## The starting design

The starting design was a nanobody modelled against ribosomal silencing factor RsfS from Bacillota.

Target sequence: MTSLELAKEAVQILDKKKGMDLKLIGIRDISVLADYFVIATGTSSTHVKALADEVEFQLKERHSIATEHTEGYRSNSWILLDYGNVIVHVFTEESRAFYDLDRLWQDGETVDITEILKANEE

Starting nanobody: QLQLVETGGGLVKPGGSLRLSCVVSGFISEIPLNAWVRQAPGKELEWVSDILLNGLLIYYADSVKGRFTISTDNAKNTLYLQMSSLKPEDTAVYYCARKEDDGGEFVLYWGQGTQVTVSS

Co-folded model of the target and the binder:
Amino acid sequence: MTSLELAKEAVQILDKKKGMDLKLIGIRDISVLADYFVIATGTSSTHVKALADEVEFQLKERHSIATEHTEGYRSNSWILLDYGNVIVHVFTEESRAFYDLDRLWQDGETVDITEILKANEE
Amino acid sequence: QLQLVETGGGLVKPGGSLRLSCVVSGFISEIPLNAWVRQAPGKELEWVSDILLNGLLIYYADSVKGRFTISTDNAKNTLYLQMSSLKPEDTAVYYCARKEDDGGEFVLYWGQGTQVTVSS
Repeated sequence: MTSLELAKEAVQILDKKKGMDLKLIGIRDISVLADYFVIATGTSSTHVKALADEVEFQLKERHSIATEHTEGYRSNSWILLDYGNVIVHVFTEESRAFYDLDRLWQDGETVDITEILKANEE
Repeated sequence: QLQLVETGGGLVKPGGSLRLSCVVSGFISEIPLNAWVRQAPGKELEWVSDILLNGLLIYYADSVKGRFTISTDNAKNTLYLQMSSLKPEDTAVYYCARKEDDGGEFVLYWGQGTQVTVSS
């Protein structure tokens, strides 16, 4: 499974679980450590945890893929799931605004996820 | 209680170099996001550089790209800014900053600042 396929599947899972403001960003040209960021917003710390748990559960069930590292489960305001070349970030709206990370990935390549979002509507 | 202490500022000629250090003490959160921020005389704060998770992603302001390098040394809880090819326009007070989440309370911590003066 390619890093892009994994990232797109994480987007699909997050969208199905009602994650908001979804983004998929190619970062290979701006990071030596990863290829893609997947970013989502939850409505609460409970929803953030539910989103992150669903990604872990589905990727393990579908593909036997587990995280290499996780961070952020103490507060569930920003959870990071490290799949090596793909990093999944789940924020509350407040944490996303506070950390204001857009400048860190502003030079990344936004990947079109329209087809994933459209497929989940159907 | 988190504390940040900057050192390494001083007077330097144009084209020179300095290395700023920021020692972080106290509790450290799960996801480290550290920054250098500067304020030139009579100007607004400028976010110079950010470093996420010890280098996963790094941001540089356009004004310093190619001249400044941010890094961390986790064993020493120290944030660095290596400045080279310094210009008079880089004259400012430089602050290290760290964003923290303590149980859903978001706090921006600042150091006291260190003066960098670039002059002939």

The nanobody's CDR2 leucines covered a hydrophobic target patch including Phe37, Trp78 and Leu104. CDR1 reached target Glu71 and Arg74, while CDR3 lay against the helix carrying target Phe98 and Tyr99. Nothing was measured experimentally: all structures and binding effects were computational predictions.

## Step 1: L33I and L56Q

Binder Leu33 contacted target Tyr99 and Leu101, and binder Leu56 contacted target Leu33 and Phe37. Computed binding went down, so the start remained the running best. The isoleucine traded target Leu101 for Trp78, and the glutamine exchanged its packing for a hydrogen bond to target Asp82, perhaps poor compensation on a hydrophobic surface.

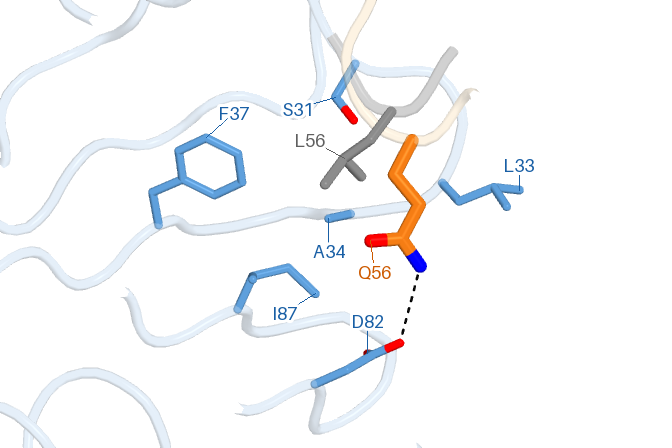
L56Q near target Leu33, Phe37 and Asp82, with the old side chain gray, the new one orange and target residues blue. These views use one predicted model apiece and draw its polar contacts as dashes; only those that persist from model to model count as bonds in the text.

## Step 2: Y59Q, K99V and F106W

Binder Tyr59 rested on target Arg103 and Leu104. Binder Lys99 hydrogen-bonded to the backbone of target Phe98 and Tyr99, whose helix binder Phe106 also covered. The combination was predicted to be strongly deleterious. No reliable binding arrangement emerged, leaving the cause unresolved.

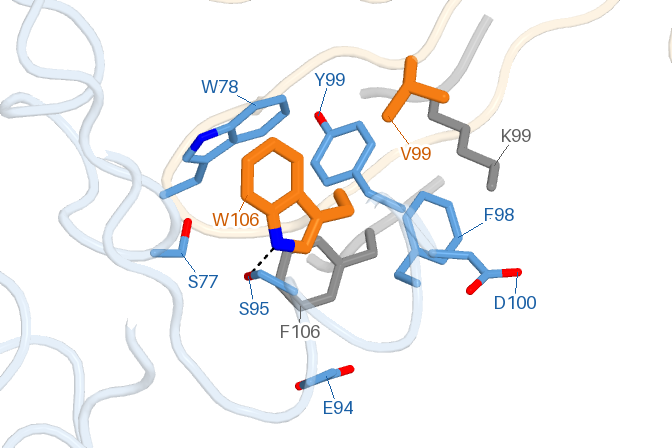
F106W and K99V beside target Phe98 and Tyr99.

## Step 3: E30D and V107K

Binder Glu30 formed a salt bridge with target Arg74 and hydrogen bonds to the adjoining backbone; binder Val107 grazed target Phe98. The pair was predicted to be neutral. The lysine stayed peripheral and the shorter aspartate lost those bonds, suggesting that they contributed little.

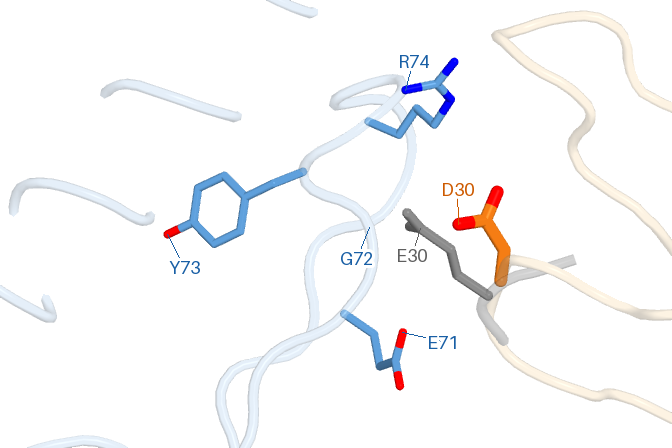
E30D beside target Glu71, Gly72 and Arg74.

## Step 4: D101T and D102E

Binder Asp101 hydrogen-bonded to target Ser75, Ser77 and Tyr99, whereas binder Asp102 had no lasting contact. Computed binding hardly moved. The threonine bonded only to target Tyr99 and the glutamate remained free, so the serine bonds appeared replaceable.

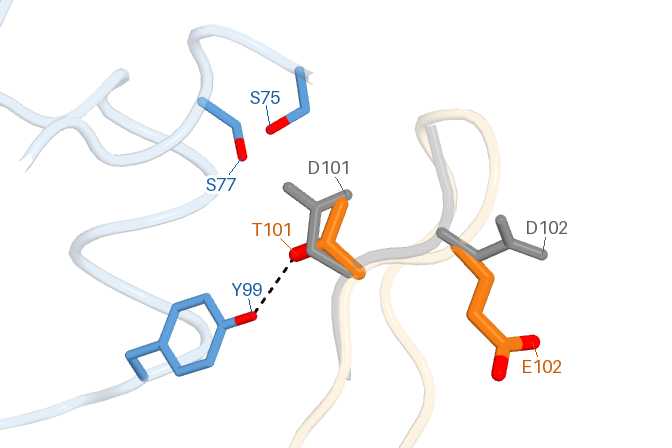
D101T and D102E with target Ser75, Ser77 and Tyr99.

## Step 5: L33F and D50I

Binder Leu33 met target Tyr99 and Leu101, and binder Asp50 paired with target Arg103 while touching Leu104. Affinity was expected to stay about the same. Both new side chains contacted target Leu104, and their extra nonpolar surface may have offset the lost salt bridge.

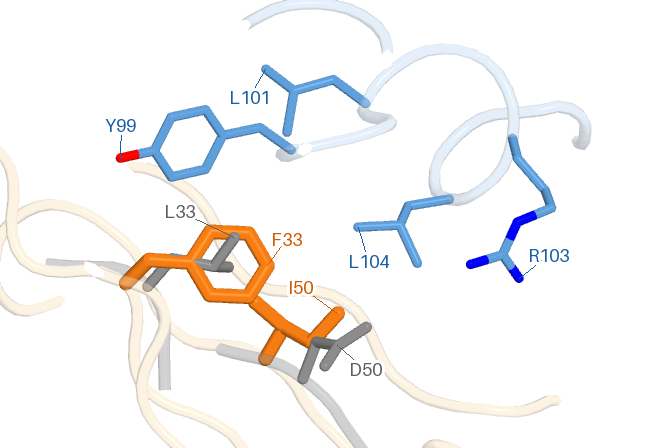
L33F and D50I near target Tyr99, Arg103 and Leu104.

## Step 6: D101V and V107L

Binder Asp101 bonded to target Ser75, Ser77 and Tyr99, and binder Val107 skimmed target Phe98. These mutations were predicted to be neutral. The valine lay against target Ser77 and Tyr99, possibly substituting packing for hydrogen bonding, while the leucine remained marginal.

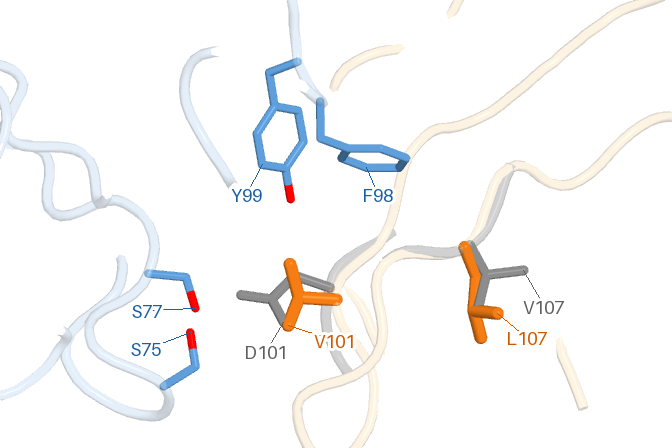
D101V and V107L with target Ser77, Phe98 and Tyr99.

## Step 7: E30Y, D50R and D101E

Binder Glu30 and Asp50 paired with target Arg74 and Arg103, respectively, and binder Asp101 bonded to target Ser75 and Ser77. The variant was expected to be a much weaker binder. Its placement was uncertain; repulsion between the new arginine and target Arg103 was one possible cause.

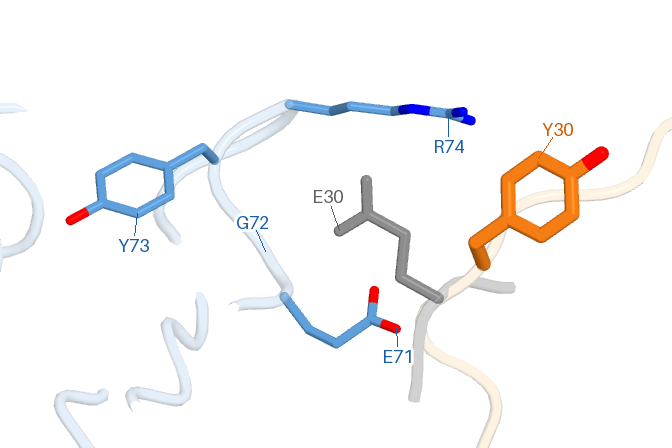
E30Y beside target Glu71, Tyr73 and Arg74.

## Step 8: G55L and L57I

Binder Gly55 brushed target Leu33, while binder Leu57 nestled among target Ile30, Phe37, Leu104 and Trp105. Computed binding held roughly level. The isoleucine retained only target Phe37, but the new leucine reached target Leu80 and Ile87, plausibly balancing the loss.

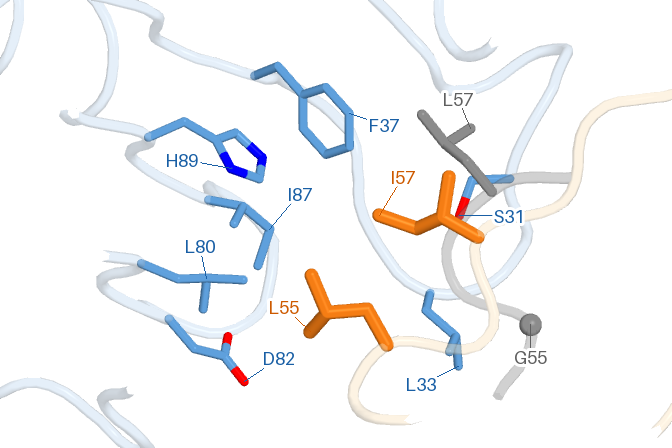
L57I and G55L near target Phe37, Leu80 and Ile87.

## Step 9: F106P and V107K

Binder Phe106 covered target Ser77, Glu94, Ser95 and Phe98, the last of which binder Val107 just reached. Little change in affinity was predicted. The proline kept only target Phe98 and the lysine stayed at the margin, suggesting that the binder's aromatic ring was dispensable.

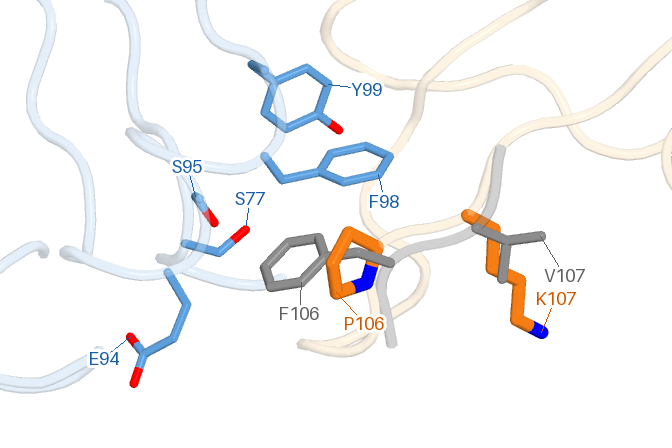
F106P and V107K beside target Glu94, Ser95 and Phe98.

## Step 10: D50L, K99M and G104S

Binder Asp50 paired with target Arg103, binder Lys99 bonded to the backbone of target Phe98 and Tyr99, and binder Gly104 grazed target Ser75. Computed binding fell sharply, and no dependable complex was obtained. Methionine lacks lysine's hydrogen-bonding amine, which may have mattered, although its effect was not isolated.

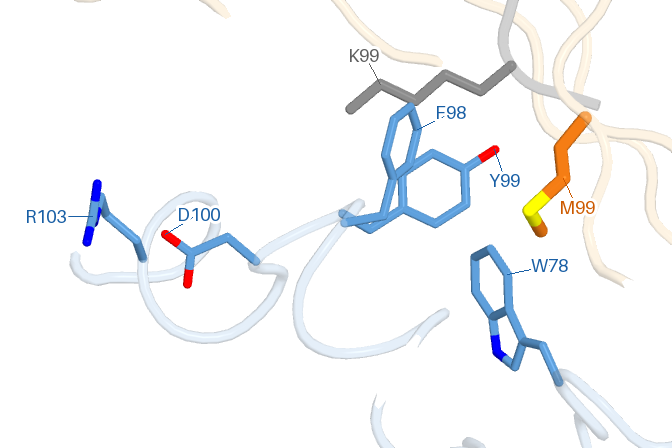
K99M near target Phe98, Tyr99 and Arg103.

## Step 11: I31L and F106L

Binder Ile31 touched target Glu71 and Trp78, and binder Phe106 spanned target Ser77, Glu94, Ser95 and Phe98. The variant was expected to be a stronger binder and became the running best. Binder Leu31 additionally reached target Leu80, while binder Leu106 kept the helix contacts and binder Leu108 met target Phe98. A closer hydrophobic fit probably helped.

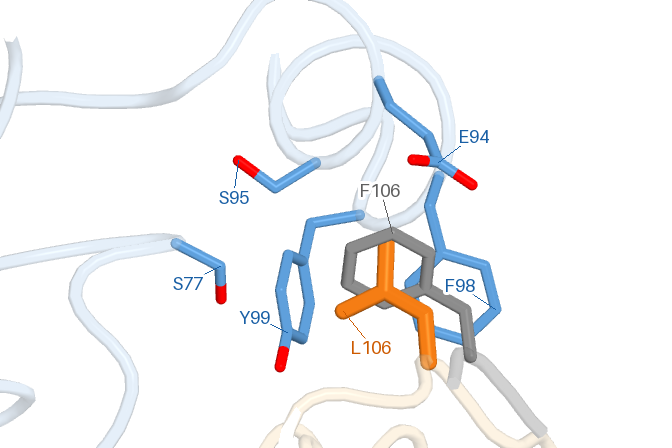
F106L against target Glu94, Ser95 and Phe98.

## Step 12: E100Q and G103D

Binder Glu100 lightly touched target Phe98 and Tyr99; binder Gly103 had no stable partner. Computed binding went up greatly, and both mutations were carried forward. The glutamine stayed peripheral, while the aspartate formed a salt bridge with target Arg74. Relocating a negative charge may have helped, though neither mutation was tried alone.

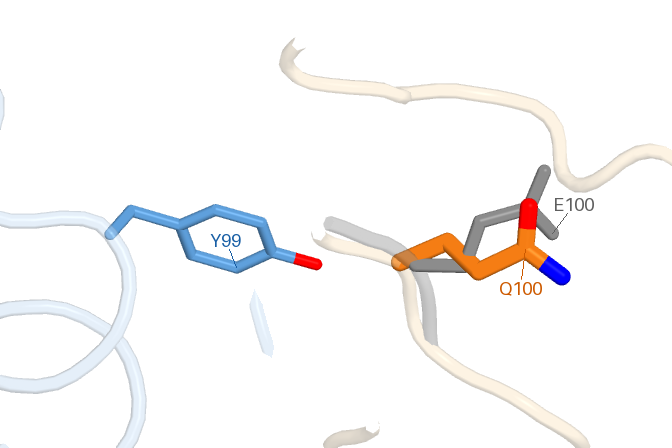
E100Q beside target Tyr99.

## Step 13: L31Y and Y59R

Binder Leu31 contacted target Glu71, Trp78 and Leu80, and binder Tyr59 leaned on target Arg103 and Leu104. The pair was expected to reduce affinity substantially. The new tyrosine traded target Trp78 for His69, the arginine made only glancing contacts, and binder Asp50 lost its salt bridge. Excess bulk and positive charge near target Arg103 were both plausible causes.

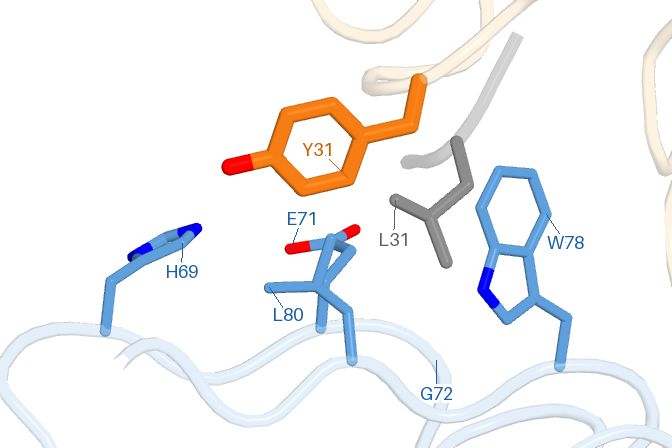
L31Y among target His69, Glu71, Trp78 and Leu80.

## Step 14: L33A, G104Q and L106R

Binder Leu33 touched target Tyr99 and Leu101, binder Gly104 skimmed target Ser75, and binder Leu106 lay along the helix bearing target Phe98. A much weaker binder was expected. It could not be placed with confidence, perhaps because both leucines' packing had been removed.

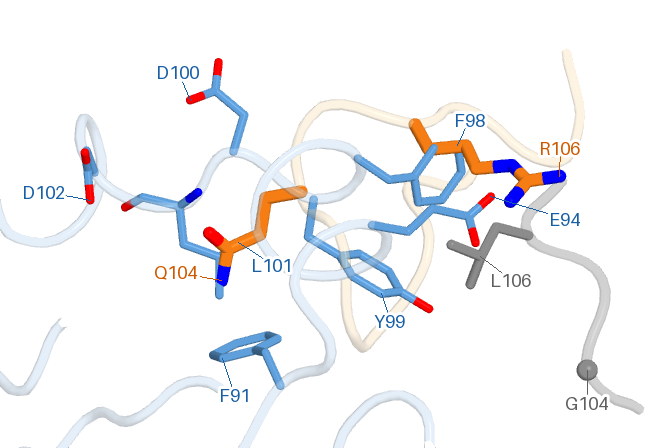
L106R and G104Q, laid onto the earlier design's pose, near target Glu94, Phe98 and Tyr99.

## Step 15: L33M and V107I

Binder Leu33 sat against target Tyr99 and Leu101, with binder Val107 at the edge of target Phe98. The mutations were predicted to be deleterious. The methionine added target Leu104 and the isoleucine stayed marginal, but binder Asp103 lost its bridge to target Arg74, which may have outweighed the added packing.

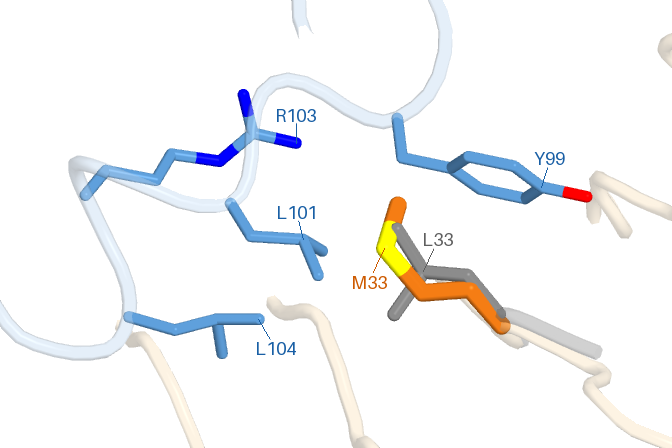
L33M near target Tyr99, Leu101 and Leu104.

## Step 16: P32Y, D101E and D102E

Binder Pro32 and Asp102 lacked persistent contacts, while binder Asp101 bonded to target Ser75, Ser77 and Tyr99. Together the mutations were expected to enhance affinity, and all entered the running best. The tyrosine grazed target Trp78, binder Glu101 kept the serine bonds, and binder Glu102 remained free. These contacts did not explain the gain.

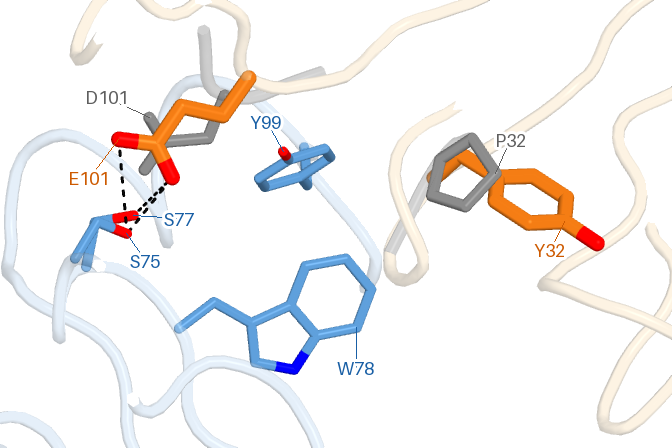
D101E and P32Y with target Ser75, Ser77 and Trp78.

## Step 17: Y32G, N34T and N54E

Binder Tyr32 and Asn54 brushed target Trp78 and Leu33, respectively; binder Asn34 had no regular partner. The set was predicted to be neutral and was not kept. None of the replacements made a firm contact, suggesting that these positions, including the tyrosine's, contributed little directly.

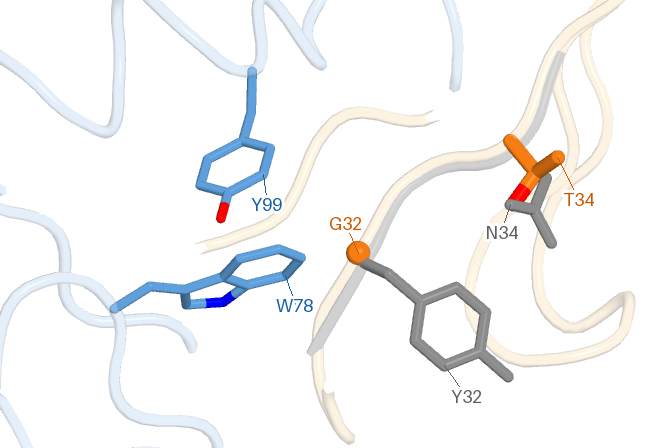
Y32G and N34T near target Trp78 and Tyr99.

## The best design

The step 16 variant ranked highest and was expected to be a much stronger binder than the start. It carried I31L, P32Y, E100Q, D101E, D102E, G103D and F106L.

Final sequence: QLQLVETGGGLVKPGGSLRLSCVVSGFISELYLNAWVRQAPGKELEWVSDILLNGLLIYYADSVKGRFTISTDNAKNTLYLQMSSLKPEDTAVYYCARKQEEDGELVLYWGQGTQVTVSS

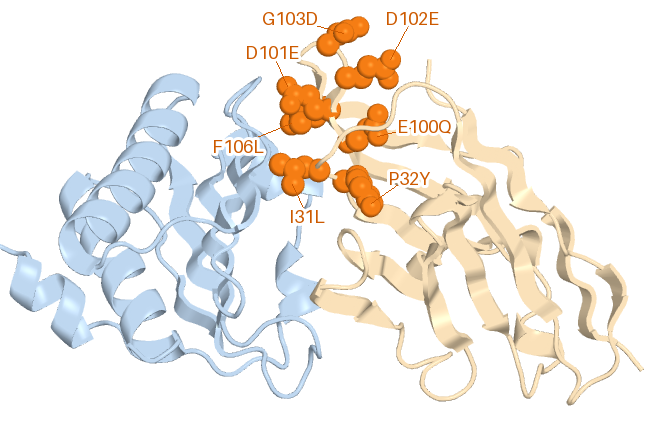
The final complex, with the target pale blue, the binder pale orange and side chains that differ from the start as orange spheres.

## What RsfS wants from a binder

The predictions favored a leucine-rich interface. In the confidently modelled final complex, binder Leu31, Leu33, Leu52, Leu56 and Leu57 covered the surface around target Phe37, Trp78, Leu80, Leu101 and Leu104. Binder Leu106 and Lys99 held target Phe98 and Tyr99, the lysine adding a hydrogen bond to the backbone, while binder Tyr59 and Asp50 engaged target Arg103.

They also favored binder Gln100 together with Asp103, although the bridge to target Arg74 was not among the final contacts. Binder positions 101, 102 and 107 accepted more than one side chain.

The predictions argued against replacing binder Tyr59, Lys99 or Gly104, adding positive charge near target Arg103, and putting tyrosine at binder position 31, alanine at 33, glutamine at 56 or arginine at 106. Each warning rested on combined mutations, so individual effects remained inferences.